Student: The target is 30S ribosomal protein S3: MDYFIVFVTTVTGLYFHWWLYVRIKRWMDRDLALSLAGQDQARRDYMLERLDEARRQGVKRRDLPRWLERTAADYPAS

The starting antibody Fv, numbered sequentially along its heavy (H:) and light (L:) chains, is: VH: QVQLVQSGAEVKKPGASVKVSCKAFGYTFTKSYIHWVRQAPGQGLEWVGWIWIKHGAARYAQKFQGRVTMTRDTSISTAYMELSRLRSDDTAVYYCARAAANSPTILDSWGQGTMVTVSS VL: DIQMTQSPSSVSASVGDRVTIACQASQYIFSFLNWYQQRPGKAPQLLIYAASRLQSGVPSRFSGSGSGTDFTLTINSLQPEDFATYYCQQTFSTPYTFGGGTKLEIK

The predicted pose of the binder on its target:
């Protein structure tokens, strides 16, 4: 009984920390996309849409900064 | 059902300008991008530029920068492409194509095309 | 600008054949690639987006694969209505350039 409680608690804690780590990384990626957009709401919406597209296409997190910079440069400005 | 209907064929002299219209039906026009793509007779597709309909902001291929202007009128769900200082090598079918706002580079609906002929 | 090279420029095949069309990018474009079909006298139609995702309404005999710089469109069991020209388009950076096209002719 004590071993079961320790096992369940440990697995639940590991799952929660893994979940939290993934969520923080996603938030950091979102923050990077928004930092490239600045304060303009149109630019922010564009960058978030492009970030979601990159995730669907499997862009690795290590490549994401370069991809987001190029995508920011393609923003329809005029 | 999404549909894009373009203005009719145009014949122009070198040095003139042309303005092609693209009227959208069957979706929320302001939640989209419109790309313009041209195809010279017997040739492949060439990207001209795109416009974000919600904000009216556009970007053009460098080849056309300074000669092309993309605009829209949201009250009539219509996008426009104006190409100035026409040359004979601008003779092509000009297509408008729609991309949804959440997929800004996926051209899932195309207009029927507008033939623009530039001849002396 | 990113150049897109399609091969072959034309192919002749019979109904029921398997046809493969290649597209190569001059730079790494991840999976930002679309495939279009253009029947004679018609506007292009989207077949595949994101290199491998089938557009709604497109027959399952069409498939796409590849990432990075090398991409492939495959048509399993060619049908008479598949007689058309096929284009790839990179959607990684502006200008969103197209390949030169591949004309598919039915014997």
């Amino acid at each position: 009984m004590d071993y079961f409680i320790v096992f369940v608690t440990t697995v639940t804690g590991l799952y929660f920390h893994w979940w939290l780590y993934v969520r923080i990384k996603r938030w950091m990626d979102r923050d990077l996309a928004l930092s490239l957009a600045g304060q303009d709401q149109a630019r922010r919406d564009y960058m978030l849409e492009r970030l979601d597209e990159a995730r669907r296409q499997g862009v690795k997190r290590r490549d994401l900064p370069r991809w987001l910079e190029r995508t920011a440069a393609d923003y329809p400005a005029s | 059902q999404v549909q894009l209907v373009q203005s009719g064929a145009e014949v122009k002299k070198p040095g003139a300008s042309v303005k092609v219209s693209c009227k959208a039906f069957g979706y929320t026009f302001t939640k989209s991008y419109i790309h313009w793509v041209r195809q010279a007779p017997g040739q492949g597709l060439e990207w001209v530029g795109w416009i974000w309909i919600k904000h009216g902001a556009a970007r053009y291929a460098q080849k056309f920068q300074g000669r092309v202007t993309m605009t829209r009128d949201t009250s009539i769900s219509t996008a426009y492409m104006e190409l100035s200082r026409l040359r004979s090598d601008d003779t092509a079918v000009y297509y408008c194509a729609r991309a949804a706002a959440n997929s800004p580079t996926i051209l899932d609906s195309w207009g029927q095309g507008t033939m623009v002929t530039v001849s002396s | 600008d990113i150049q897109m090279t399609q091969s072959p420029s034309s192919v002749s095949a019979s109904v029921g054949d398997r046809v493969t069309i290649a597209c190569q990018a001059s730079q790494y474009i991840f999976s930002f690639l679309n495939w279009y079909q253009q029947r004679p006298g018609k506007a292009p139609q989207l077949l595949i987006y994101a290199a491998s995702r089938l557009q709604s309404g497109v027959p399952s005999r069409f498939s796409g694969s590849g990432s990075g710089t090398d991409f492939t469109l495959t048509i399993n069991s060619l049908q008479p209505e598949d007689f058309a020209t096929y284009y790839c388009q990179q959607t990684f950076s502006t200008p969103y350039t197209f390949g030169g096209g591949t004309k598919l002719e039915i014997k």

Tutor: All structures and binding outcomes here are computer predictions, not measurements.

Student: What happens with L:A50T and L:T94R?

Tutor: The pair is predicted to be very harmful. Originally, L:Ala50 rests against target Gln57, and L:Thr94 hydrogen-bonds to target Asp74 through both backbone and side chain. Larger residues may not fit, but the variant cannot be placed reliably, so the cause is unclear.

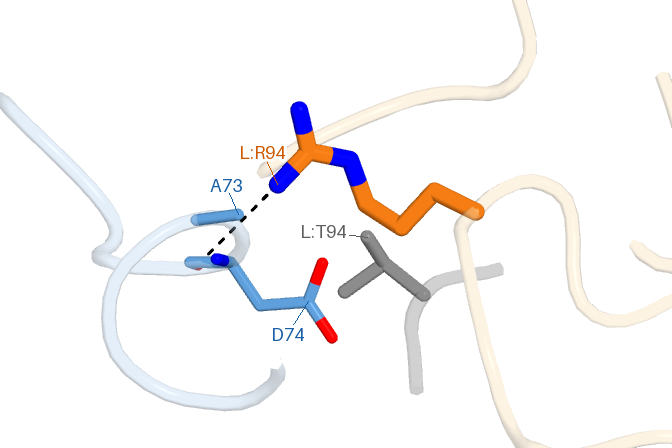
L:T94R near target Ala73 and Asp74, with the old side chain gray, the new one orange and target residues blue. Throughout, dashed lines are the polar contacts of just the one model drawn; the text follows the consensus of the predictions, so the two can differ.

Student: And H:W52Q?

Tutor: It is predicted to be helpful and becomes the reference. The tryptophan lies against target Ala42, Tyr46 and Tyr75. Glutamine keeps the Ala42 contact and hydrogen-bonds to its backbone, while H:Tyr33 picks up Tyr46 and H:Trp50 picks up Tyr75. Some contact with target Pro76 is lost, but the slimmer, polar residue may let its neighbors settle better.

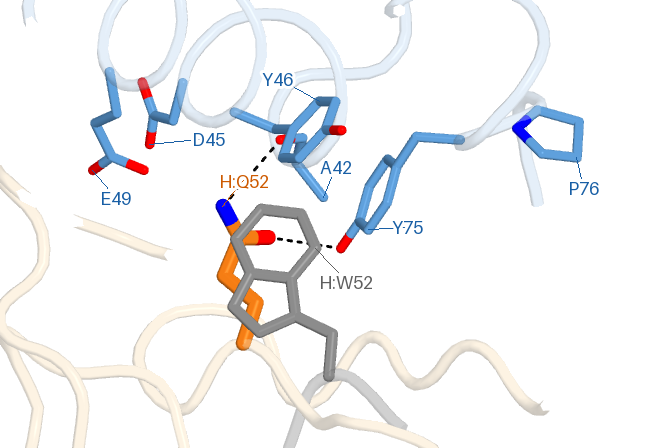
H:W52Q with target Ala42, Tyr46 and Tyr75.

Student: What about H:S103V with L:F30R?

Tutor: This is predicted to be strongly harmful. In the reference, H:Ser103 hydrogen-bonds to target Arg56, and L:Phe30 touches target Val59 and Asp63. Valine lacks the hydroxyl and arginine adds charge, but there is no dependable structure to explain the result.

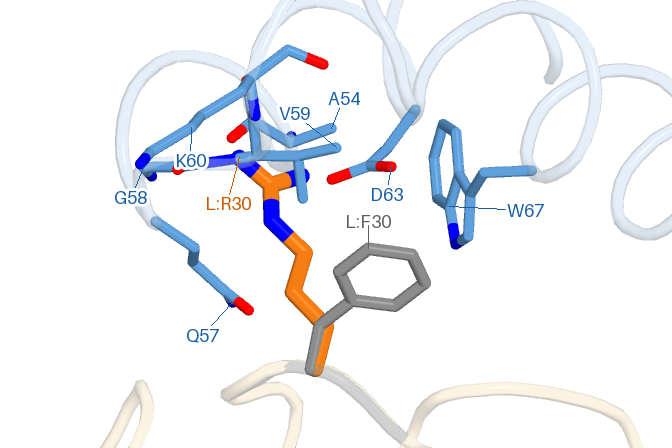
L:F30R, overlaid on the earlier design's pose, near target Val59, Asp63 and Trp67.

Student: How do L:F32G and L:A50K fare?

Tutor: They are predicted to be very harmful. Glycine gives up the ring that nestles among target Ala54, Gln57, Val59 and Trp67, offering only a backbone hydrogen bond to Gln57. Lysine keeps alanine's Gln57 contact but brings positive charge near target Arg56. Lost packing and repulsion probably both contribute.

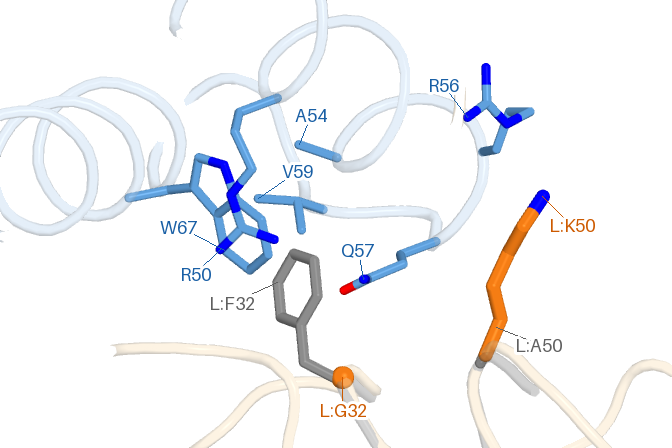
L:F32G and L:A50K with target Arg56, Gln57, Val59 and Trp67.

Student: And L:S31N with L:F32Y?

Tutor: That variant is predicted to be harmful. Serine only grazes target Gln57, whereas asparagine hydrogen-bonds to its backbone. Tyrosine keeps phenylalanine's partners, reaches target Glu53 and bonds to the backbone of target Ala54. These added contacts do not explain the decline.

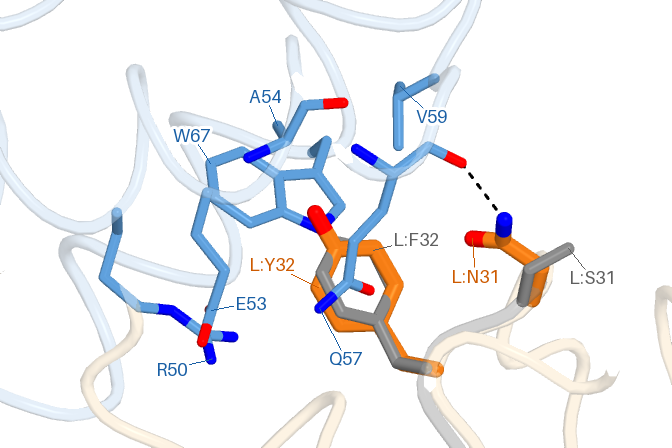
L:S31N and L:F32Y with target Glu53, Ala54 and Gln57.

Student: Suppose L:S31N comes with L:F30L?

Tutor: This combination is predicted to be helpful, and both mutations join the reference. Asparagine bonds to the backbone and side chain of target Gln57. Leucine keeps target Asp63 and trades Val59 for Trp67, while the L:Phe92 backbone gains a bond to that tryptophan. Either mutation could be responsible.

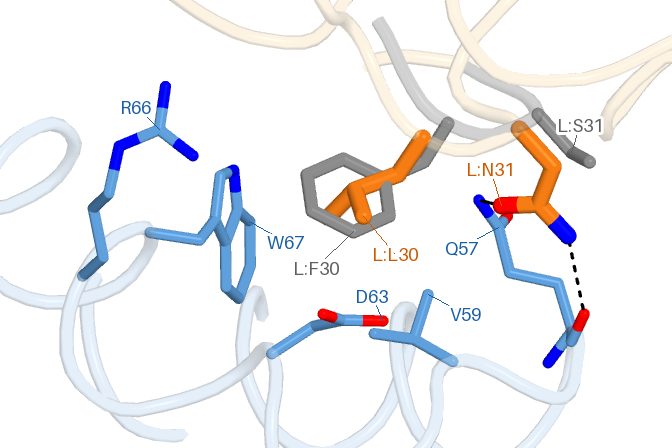
L:F30L and L:S31N with target Gln57, Asp63 and Trp67.

Student: What does L:F92Y do?

Tutor: It is predicted to be harmless, with no real gain, so the reference stays. Both rings lean on target Trp67, and the backbone bonds to target Arg50 and Trp67 persist. The added hydroxyl finds no target partner.

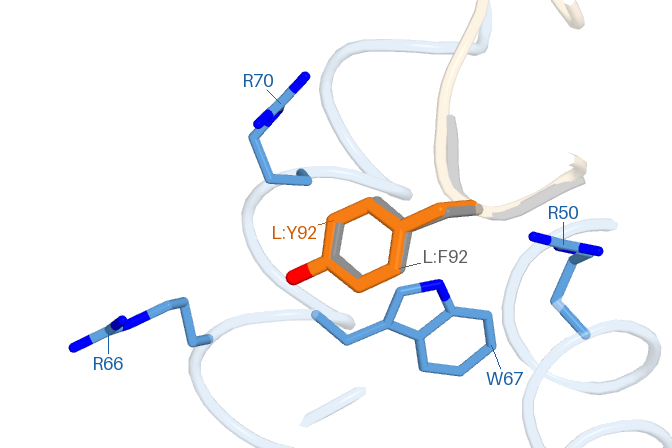
L:F92Y with target Arg50, Trp67 and Arg70.

Student: And L:F32Y alone?

Tutor: It is predicted to be severely harmful. The ring still meets target Ala54, Gln57, Val59 and Trp67, but L:Asn31 loses its bond to the Gln57 side chain. Both variants with this tyrosine suffer, suggesting that the largely nonpolar site accommodates a hydroxyl poorly.

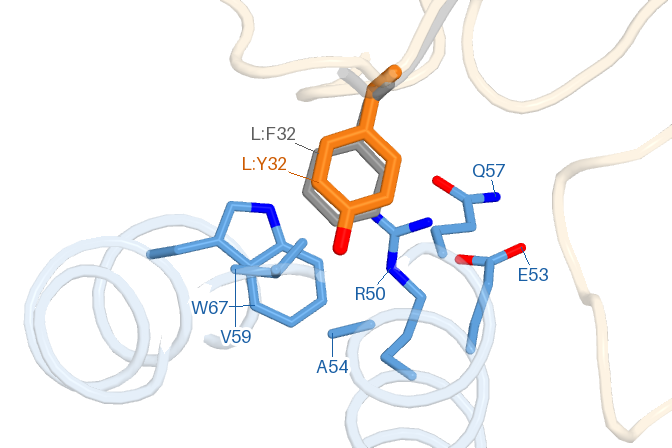
L:F32Y with target Ala54, Gln57, Val59 and Trp67.

Student: What about H:A57P together with L:F92Y?

Tutor: The pair is predicted to be helpful and is carried forward. Proline sits against target Ala42, which alanine only brushes. L:Tyr92 keeps target Trp67 and adds Arg70, though its backbone bond to target Arg50 goes. Since L:F92Y alone is neutral, the gain probably comes from H:A57P or the combination.

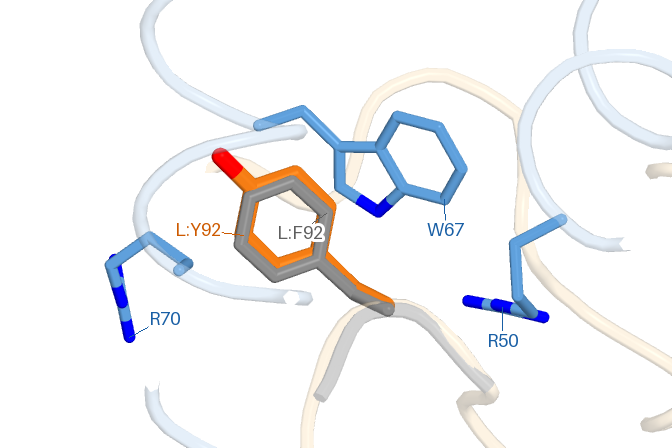
L:F92Y beside target Arg50, Trp67 and Arg70.

Student: How about L:R53L and L:Y92W?

Tutor: Together they are predicted to be very harmful. Leucine loses arginine's hydrogen bond to the target Arg56 backbone and its contact with target Gln57. Tryptophan still touches target Trp67 and Arg70, but the backbone bond to Trp67 disappears. Either loss could matter.

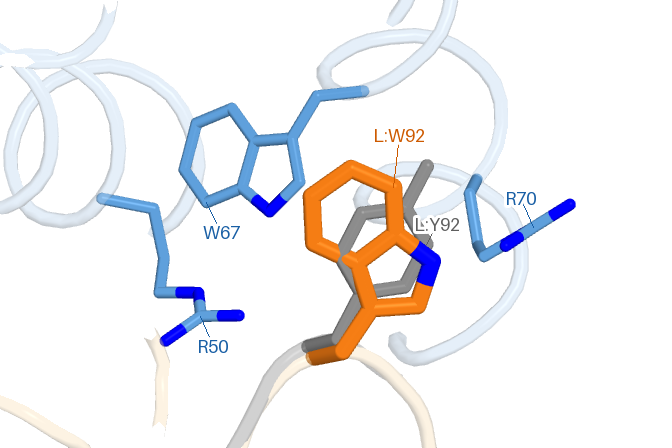
L:Y92W with target Trp67 and Arg70.

Student: What happens with H:P57S?

Tutor: It is predicted to be harmless, and the reference keeps proline. Serine exchanges packing against target Ala42 for hydrogen bonds to target Tyr75, while H:Gln52 loses its own bond to Tyr75. The trades appear to cancel.

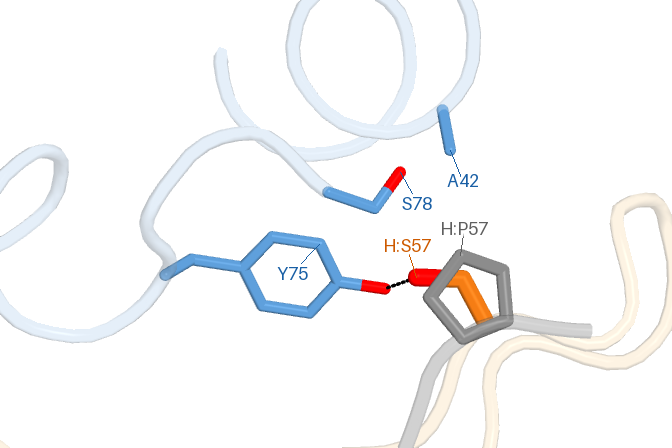
H:P57S with target Ala42 and Tyr75.

Student: And H:I106L with L:A50G?

Tutor: These are predicted to be neutral and are not kept. Either residue at H:106 only skims the target near Glu53. Glycine loses most of alanine's contact with target Gln57, but L:Tyr49 now meets that residue, perhaps compensating.

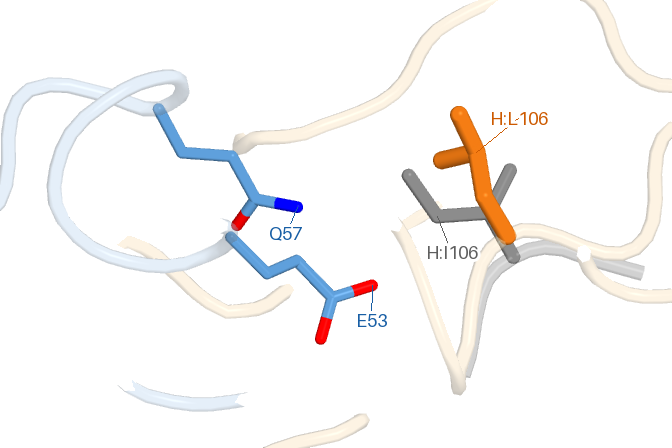
H:I106L with target Glu53 and Gln57.

Student: What does H:S103D do?

Tutor: It is predicted to be strongly harmful. Serine makes little contact in this reference. Aspartate forms a salt bridge with target Arg50 but also presses against target Glu53, and repulsion between the two acids plausibly outweighs the bridge.

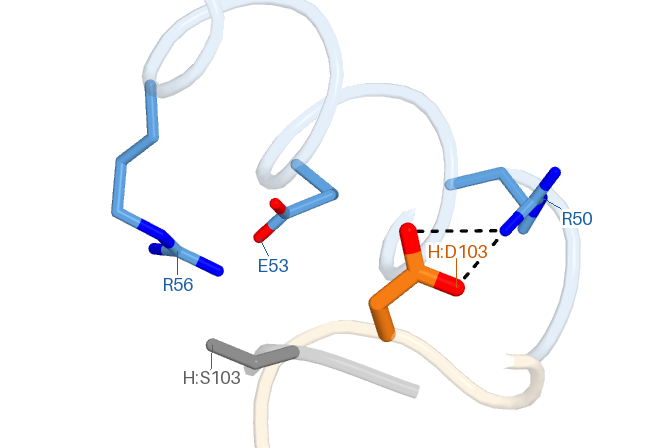
H:S103D with target Arg50, Glu53 and Arg56.

Student: And H:R59G with L:N31Q?

Tutor: The variant is predicted to be harmful. Glycine gives up arginine's packing against target Tyr75 and Pro76 and its bond to the Pro76 backbone. Glutamine keeps the bond to the target Gln57 backbone and also reaches Gly58 and Val59. The missing arginine is the likelier cause, though it is not isolated.

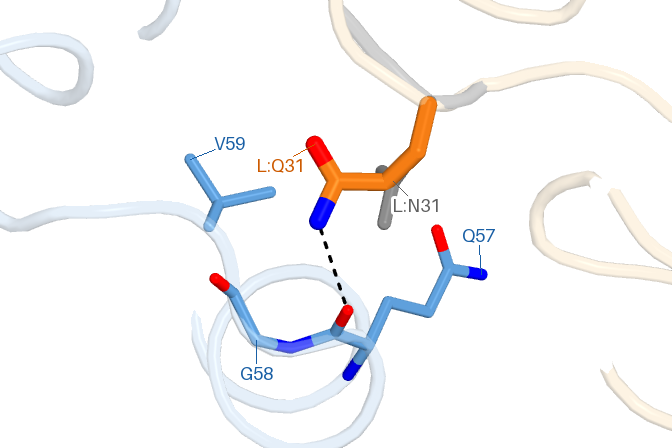
L:N31Q with target Gln57, Gly58 and Val59.

Student: How does H:N102W fare?

Tutor: It is predicted to be harmful. The backbone bond to target Arg56 survives, but the larger tryptophan loses asparagine's packing there. H:Pro104 also loses contact with target Glu53, so the bulk may disturb the loop.

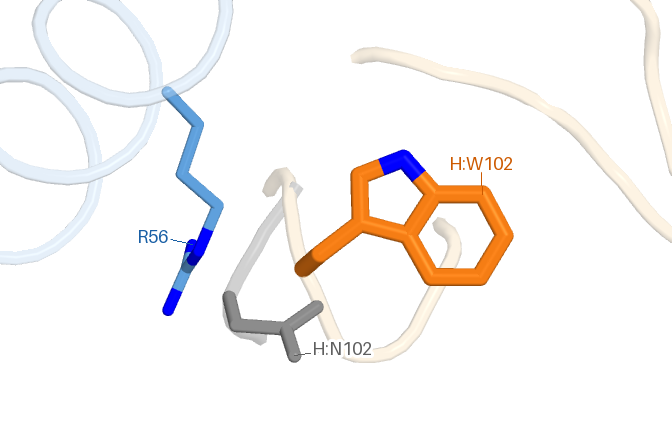
H:N102W with target Arg56.

Student: What about H:Y33M and L:N31F?

Tutor: They are predicted to be very harmful. In the reference, H:Tyr33 touches target Tyr46 and bonds to target Glu49, while L:Asn31 bonds to the target Gln57 backbone. Neither new side chain can donate those hydrogen bonds, a possible cause, though no trustworthy pose emerges.

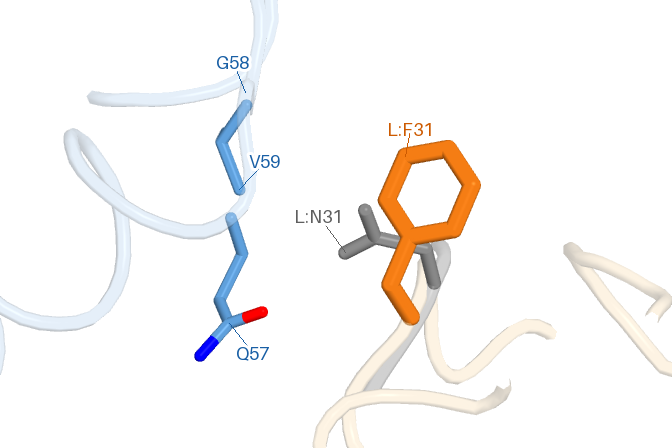
L:N31F with target Gln57, Gly58 and Val59.

Student: Which design is best overall?

Tutor: The one carrying H:W52Q, H:A57P, L:F30L, L:S31N and L:F92Y, predicted to be far better than the start, with a confidently modelled interface: VH: QVQLVQSGAEVKKPGASVKVSCKAFGYTFTKSYIHWVRQAPGQGLEWVGWIQIKHGPARYAQKFQGRVTMTRDTSISTAYMELSRLRSDDTAVYYCARAAANSPTILDSWGQGTMVTVSS VL: DIQMTQSPSSVSASVGDRVTIACQASQYILNFLNWYQQRPGKAPQLLIYAASRLQSGVPSRFSGSGSGTDFTLTINSLQPEDFATYYCQQTYSTPYTFGGGTKLEIK

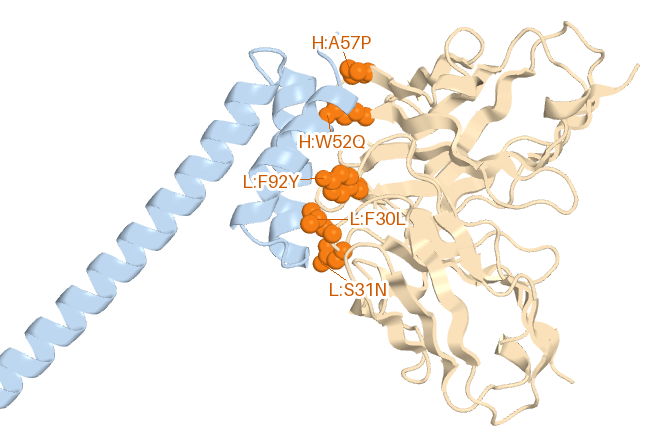
The final complex, with the target pale blue, the binder pale orange and side chains that differ from the start as orange spheres.

Student: What does this target want from a binder?

Tutor: In the light chain, the predictions favor phenylalanine at L:32 against target Ala54, Val59 and Trp67, supported by leucine at L:30 and tyrosine or phenylalanine at L:92. They favor hydrogen-bond donors at L:31 and L:53 for the target backbone at Gln57 and Arg56, a small residue at L:50, and keeping L:Thr94 beside target Asp74.

In the heavy chain, they favor glutamine at H:52 and compact proline or serine at H:57, near target Ala42 and Tyr75. The best design also retains H:Tyr33 on target Tyr46 and Glu49, H:Lys54 paired with target Asp45, H:Arg59 on target Pro76, H:Asn102 on target Arg56, and H:Pro104 and H:Thr105 against target Arg50 and Glu53.

They disfavor a hydroxyl at L:32, tryptophan at H:102 and an acid at H:103. With less certainty, because those mutations come in pairs, they also disfavor removing the L:32 ring, placing positive charge beside target Arg56, and stripping away side chains that bond to the target's backbone.